The target is a secreted protein, or possibly one domain of it. The binding site is a helical stretch near its C-terminus, where methionine and leucine side chains lie among arginines and small polar residues.

Target sequence: MCGENASANTERAPRVPAPGTLLADTSRGDRVGEFQGVAGPYWSLRPVGGGREWEVEPRYVRPALLMEQLRARTARLNARSRGEAL

The starting design is a minibinder of 79 residues: MKKNQSKEEMKREEKEMAELPDKLLAEADKAKARGKPSKKEKQKFDDEGKKILNKYKDSKNYEYAKKQYKNMKDIVEAL

The predicted pose of the binder on its target:
Amino acid sequence: MCGENASANTERAPRVPAPGTLLADTSRGDRVGEFQGVAGPYWSLRPVGGGREWEVEPRYVRPALLMEQLRARTARLNARSRGEAL
Amino acid sequence: MKKNQSKEEMKREEKEMAELPDKLLAEADKAKARGKPSKKEKQKFDDEGKKILNKYKDSKNYEYAKKQYKNMKDIVEAL
Repeated sequence: MCGENASANTERAPRVPAPGTLLADTSRGDRVGEFQGVAGPYWSLRPVGGGREWEVEPRYVRPALLMEQLRARTARLNARSRGEAL
Repeated sequence: MKKNQSKEEMKREEKEMAELPDKLLAEADKAKARGKPSKKEKQKFDDEGKKILNKYKDSKNYEYAKKQYKNMKDIVEAL
């Protein structure tokens, strides 16, 4: 019996997200980043507050939760005030 | 009306404004531990956001203040 989970019903788990989608990398302590694209077997994520992109296998990636998205947006706005945003 | 704001003054304003949403997120963590924040707590946060809009309405940073106010409203709504 298929589960009642909304994510189980999406069929989009293996699909490549739209660029800029906020995702969490569970292999890096749920680090939130923006989807940049595919790099071979990896997805490339950009830190929301700025910094070097990193690569992660798609199986470790989940959509960011609403509060994670809001925290990331806050960090981006605050990094701008410090001149750290790109 | 402020006409001649320096870059240093604008950066100081932005740092002051940034403290509010960081404080709100910390309070959200506390509310999560004890349950949803009350309507009174949410109103307090909204009032603080409105103070930011009013304080900086004549500043060259008013667009940044509006973005922070929207950001704070979205956080409060998500609580």

Binder helices 1 and 3 face the site, which runs roughly from target L66 to R82. The structures and binding effects described here are computed, so they are plausible estimates rather than measurements. Each mutant is made from, and compared with, the best design so far, called the reference.

The first mutant combines E14M, Q68F and D74K. In the starting design, binder E14 on helix 1 rests against target S81. On helix 3, Q68 touches target L77 and hydrogen-bonds to N78, while D74 lies against target L70. The mutant underperforms in silico. It has no reliable placement on the target, and although losing the Q68 hydrogen bond could contribute, the mutations cannot be separated.

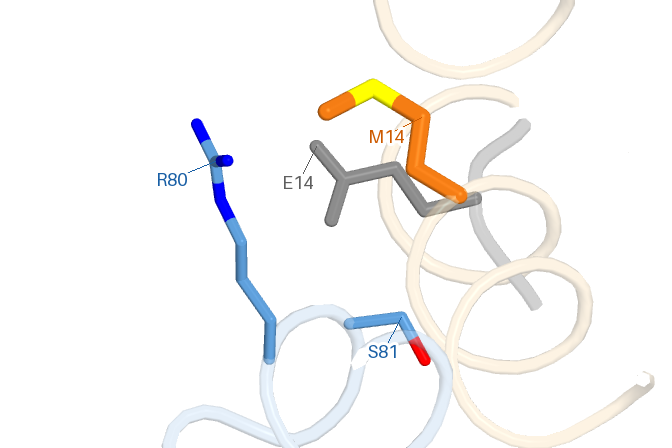
E14M overlaid on the reference pose near R80 and S81, with the old side chain gray, the new one orange and target residues blue. Throughout, dashed lines are the polar contacts of just the one model drawn; some don't hold up in repeat predictions, and the text doesn't count them.

E14P, K15N and K67H replace binder E14, which touches target S81, K15, which grazes it, and K67, which sits near the like charge of target R80. In silico, this combination underperforms by a wide margin. Its position on the target is uncertain. Proline lacks the backbone NH that a helix relies on, so a disturbed helix 1 is one possible cause.

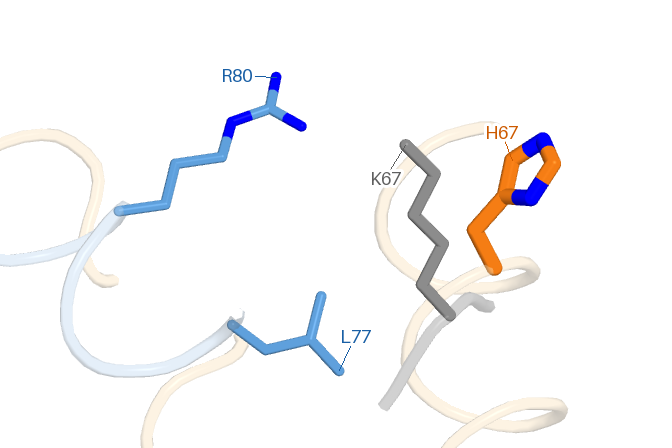
K67H overlaid on the reference pose, with target L77 and R80.

A18L, I75V and A78M resize nonpolar side chains. Binder A18 meets target N78, I75 lies across target M67 and L70, and A78 touches target L66. The result underperforms the reference in silico. No dependable complex emerges, so crowding by the larger residues and poorer coverage by valine are both only possibilities.

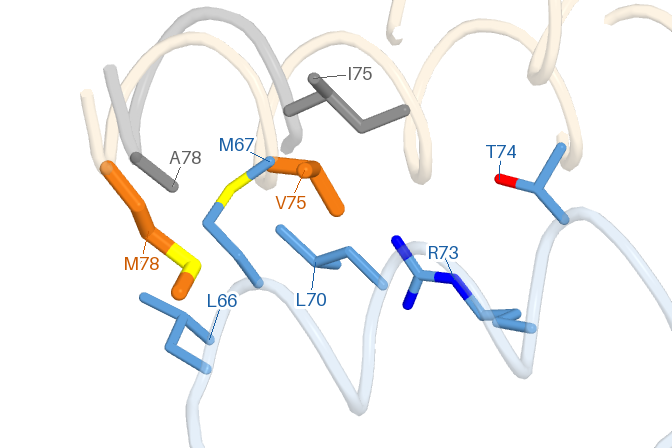
I75V and A78M overlaid on the reference pose, with target L66, M67 and L70.

A18R alone puts a long, positive side chain where the binder's alanine meets target N78. It underperforms heavily in silico, and the binder cannot be placed with confidence. Arginine may be hard to accommodate in this version of the binder, but there are no contacts to show why.

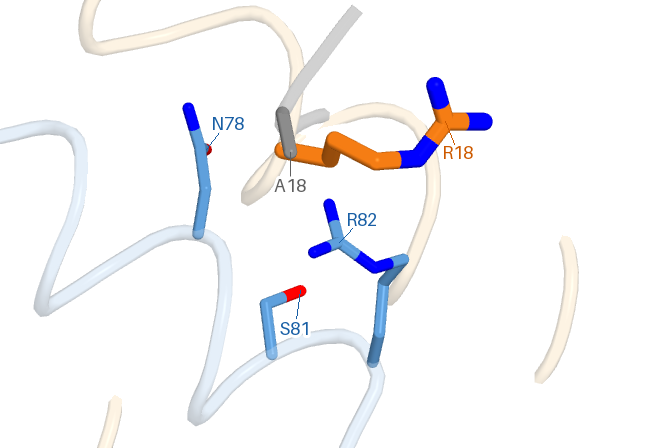
A18R beside target N78, S81 and R82.

K15R, Y64R and Q68R introduce arginines around one end of the site. Binder K15 skims target S81, Y64 lies on target L77 and hydrogen-bonds to its backbone, and Q68 contacts target L77 and N78. This mutant greatly underperforms in silico and has no well-defined pose. Added positive charge near target R80 and R82 may be to blame, as may the loss of the aromatic ring.

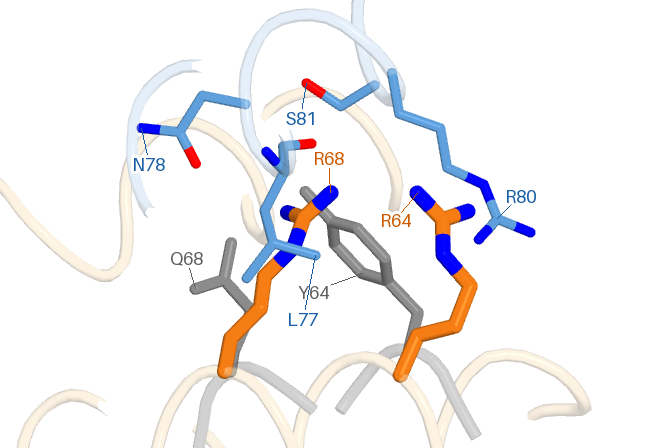
Y64R and Q68R overlaid on the reference pose, with target L77, N78, R80 and S81.

Another mutant joins A18R with P21D and D46I. Binder A18 touches target N78, P21 on helix 1 just reaches target T74, and D46 on helix 2 has no lasting target contact. It outperforms the starting design in silico by a wide margin and becomes the reference, carrying all three mutations forward.

Binder R18 now lies along target N78 and R82, despite the latter's like charge, and hydrogen-bonds to S81. D21 still only grazes target T74, and I46 makes no steady contact. Binder Y64 gains packing and a hydrogen bond with target S81, and I75 reaches target R71, while binder D22 loses its hydrogen bond and L25 its packing. Since A18R alone does the opposite, P21D, D46I or both must matter. Removing the proline may regularize helix 1 and let the arginine settle.

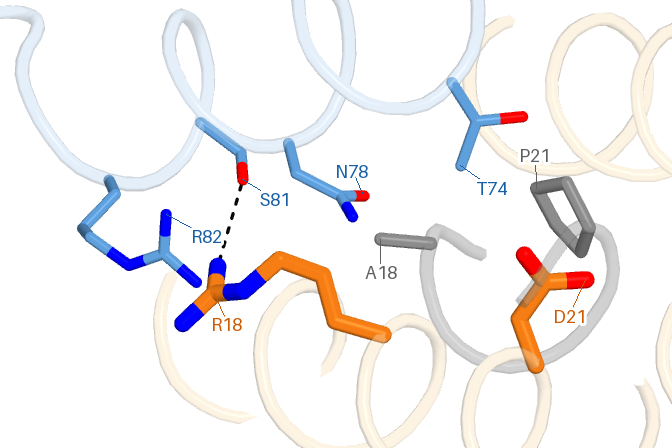
A18R and P21D with target T74, N78, S81 and R82.

K67F replaces a binder lysine that leans on target L77 and sits close to R80. The mutant underperforms sharply in silico, with no trustworthy pose. Although the mutation removes a possible repulsion, a rigid ring may fit less well here than the flexible lysine chain.

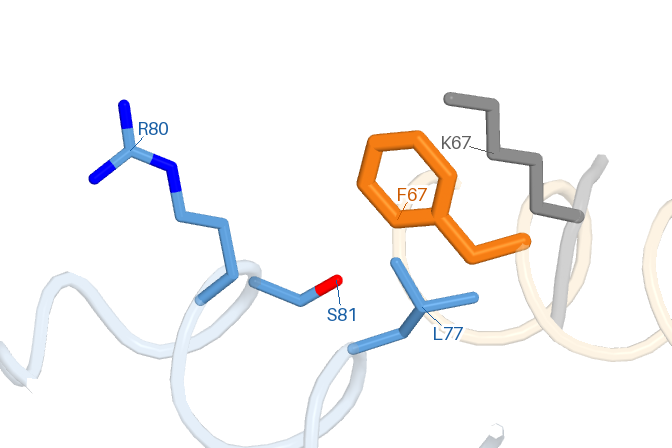
K67F near target L77, R80 and S81.

Y64F removes the hydroxyl from a binder tyrosine that covers target L77 and S81 and hydrogen-bonds to the serine. In silico it outperforms the reference, and F64 is kept. The ring still covers both target residues without the hydrogen bond. This suggests that packing is the useful part, and that the hydroxyl does not repay the cost of leaving water.

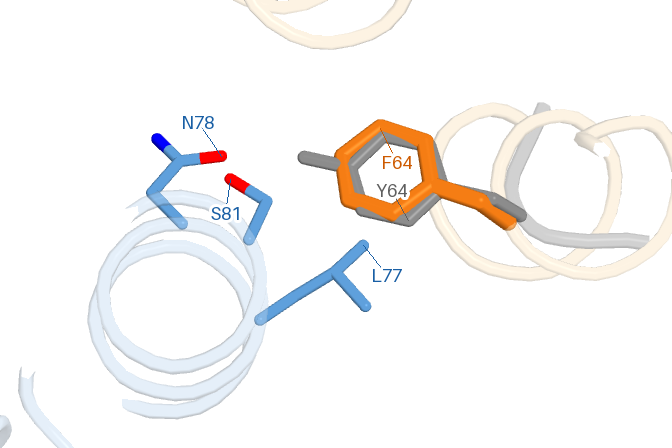
Y64F against target L77, N78 and S81.

E14H, D22T and D29T each remove an acid from helix 1. Binder E14 touches target S81, D22 has no persistent partner, and D29 forms a salt bridge with target R71. Together they underperform badly in silico. The pose is unresolved, but losing the salt bridge and other negative charge beside an arginine-rich site is a plausible cause.

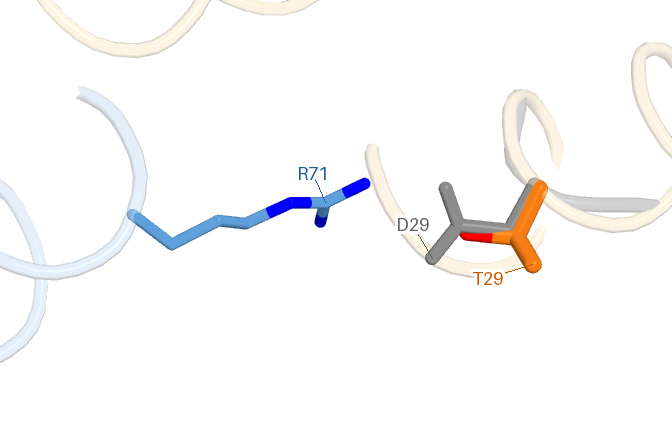
D29T overlaid on the reference pose, with target R71.

L79D makes the binder's terminal residue acidic, where leucine only brushes target M67 and R71. It underperforms by a large margin in silico. The binder shifts: D79 meets target L66, E14 leaves target S81, and R18 abandons target N78 and S81 for a position near R71. The leucine may help hold this nonpolar end in register, despite its light contact.

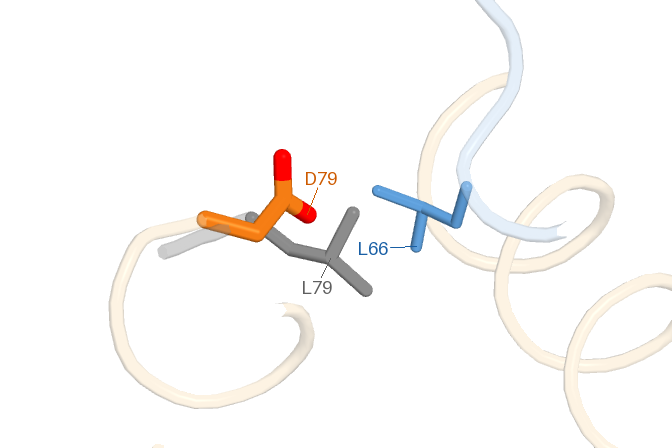
L79D near target L66, with the old binder laid onto the new pose.

A78G deletes a binder methyl group that lightly touches target M67 and L70. In silico, the mutant strongly underperforms. It adopts a different pose, in which G78 has no stable target contact. Glycine favors helices much less than alanine does, so the end of helix 3 may fray.

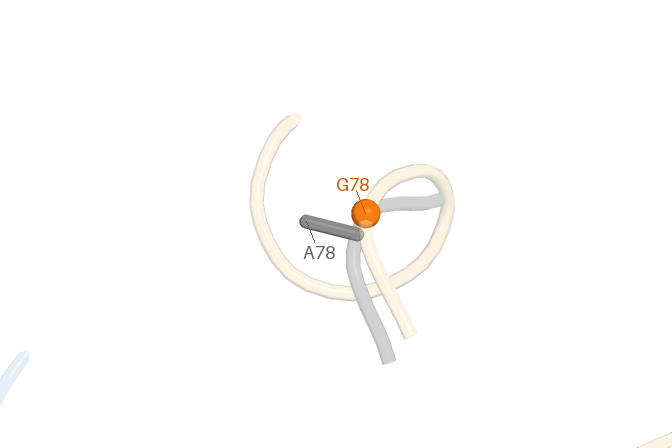
A78G, with the old binder laid onto the new pose and no target residue close enough to draw.

L25E, D74R and A78L come as a set. Binder L25 grazes target R71, D74 now forms a salt bridge with target R73, and A78 skirts target M67 and L70. The set underperforms severely in silico and yields no reliable complex. Placing a positive charge opposite target R73 is a likely contributor, though it is not isolated.

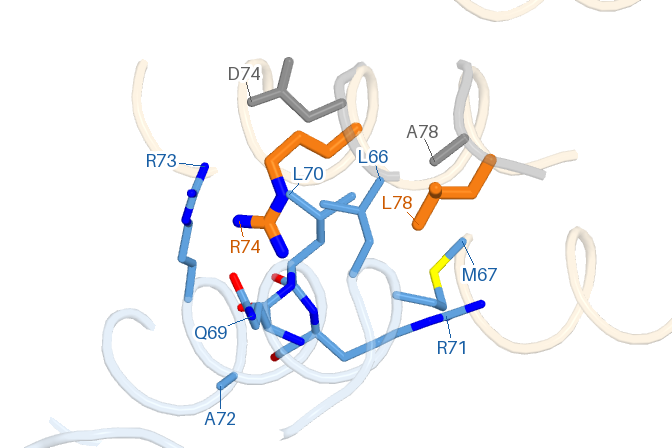
D74R and A78L overlaid on the reference pose, with target M67, L70 and R73.

R18E, D22Q and I75V involve both ends of the interface. Binder R18 contacts target N78, S81 and R82, D22 has no regular contact, and I75 sits among target M67, L70 and R71. This mutant greatly underperforms in silico. The pose shifts, leaving E18 without a steady partner, Q22 on target M67 and V75 on target L66 and Q69, and breaking the salt bridge of binder D29. Altering both anchors at once may let the binder slide.

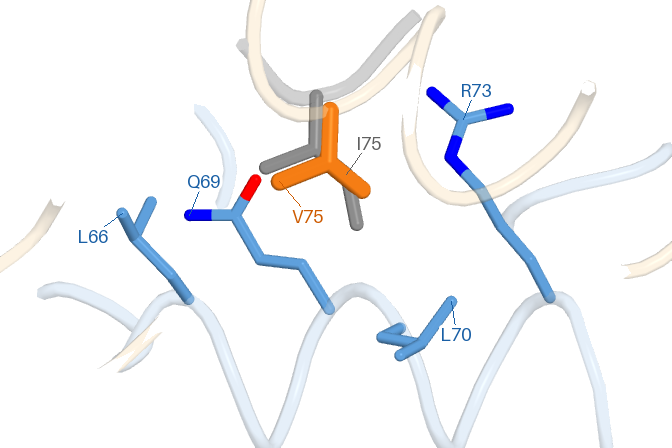
I75V near target L66, Q69 and L70, with the old binder laid onto the new pose.

E14M, R18L and E27K all lie on helix 1. Binder E14 touches target S81, R18 hydrogen-bonds to that serine while lying along N78 and R82, and E27 makes no sustained contact. In silico the combination underperforms by a wide margin. M14 still meets target S81 and L18 touches target N78 and S81, but the hydrogen bond and the R82 contact are gone. That loss, or the binder's more positive net charge, could be responsible.

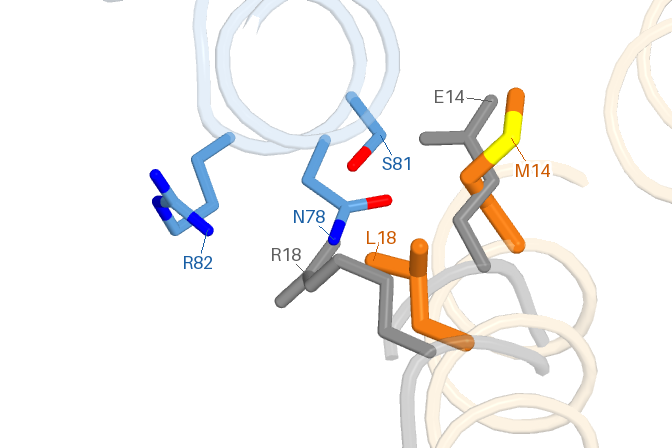
R18L and E14M with target N78, S81 and R82.

R18E alone reverses the charge of the binder residue spanning target N78, S81 and R82. It underperforms in silico. The glutamate keeps contact with target N78 and forms a salt bridge with R82, but loses the hydrogen bond to S81. In this reference, arginine's reach and hydrogen bonding appear to be worth more than a complementary charge.

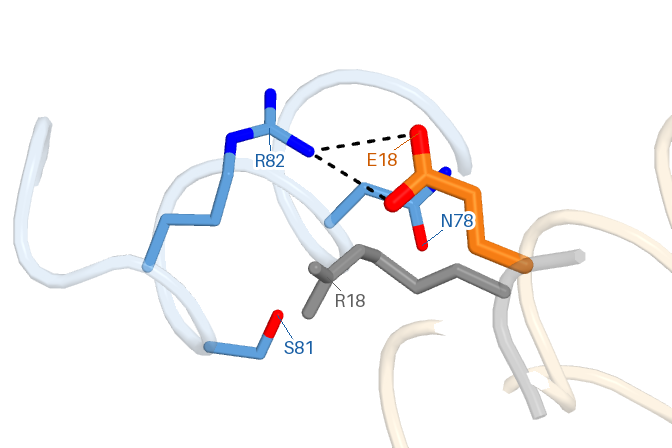
R18E beside target N78, S81 and R82.

I75F, A78L and L79A reshape the binder's C-terminal end. I75 nestles against target M67, L70 and R71, a patch that A78 and L79 touch only lightly. The mutant underperforms heavily in silico and has no convincing pose. The larger residues may crowd the patch, or the terminal leucine may be missed.

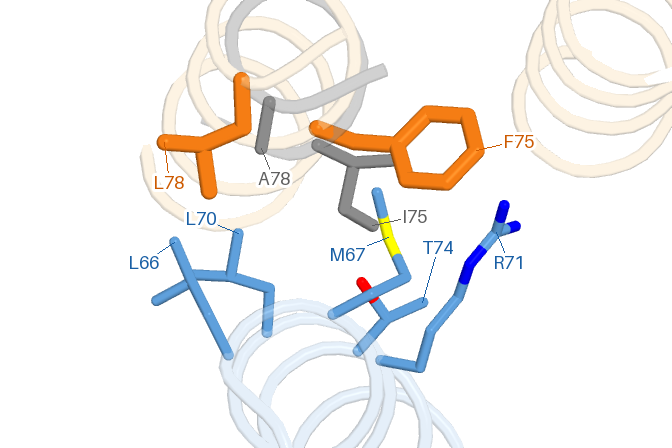
I75F and A78L overlaid on the reference pose, with target M67, L70 and R71.

N71I puts a branched, nonpolar side chain on helix 3, where the binder's asparagine rests against target R73. In silico, it underperforms the reference. Isoleucine touches target T74 and L77 as well as R73, so the contacts do not explain the decline.

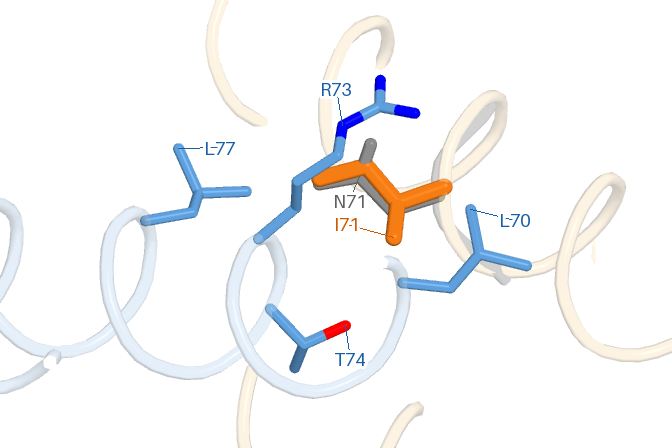
N71I among target L70, R73, T74 and L77.

D22T alone changes a helix 1 aspartate that has no consistent target contact in the reference. It performs about the same in silico and is not carried forward. Threonine finds no steady partner either. The earlier loss with E14H, D22T and D29T therefore probably involves E14H, D29T or both.

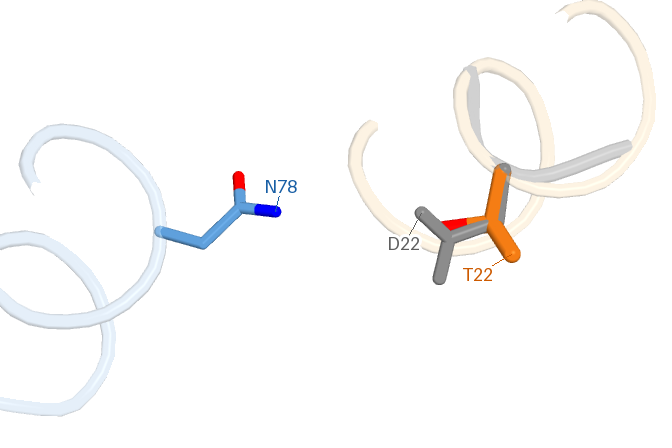
D22T near target N78.

The best design overall carries A18R, P21D, D46I and Y64F. It far outperforms the starting design in silico, and its interface is predicted with confidence.

Final sequence: MKKNQSKEEMKREEKEMRELDDKLLAEADKAKARGKPSKKEKQKFIDEGKKILNKYKDSKNYEFAKKQYKNMKDIVEAL

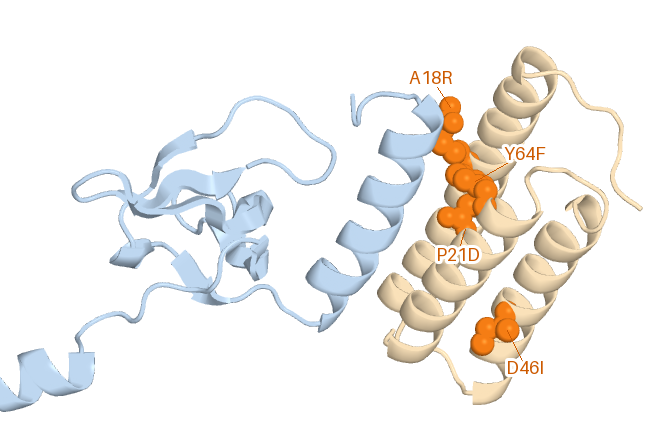
The final complex, with the target pale blue, the binder pale orange and side chains that differ from the start as orange spheres.

The predictions favor a binder that covers the nonpolar patches of the target helix and offers acids to the arginines beside them. On helix 3, this means an aromatic ring at binder position 64 over target L77 and S81, with phenylalanine preferred to tyrosine, and isoleucine at 75 against target M67, L70 and R71. Binder D29 and D74 pair with target R71 and R73, respectively, and binder E14 rests on target S81. Support for E14, D29, D74 and I75 comes only from their contacts and from combined mutations. At binder position 18, arginine is favored for reaching target N78, S81 and R82, but only in the designs that also carry D21 and I46.

The predictions also favor keeping binder K67 over phenylalanine and N71 over isoleucine, while position 22 accepts either aspartate or threonine. They disfavor glycine at 78 and aspartate at 79, even though the original residues hardly touch the target, along with combinations that strip acids from the interface or add bulk around binder I75. Extra contacts or a new salt bridge do not by themselves improve predicted binding at this site.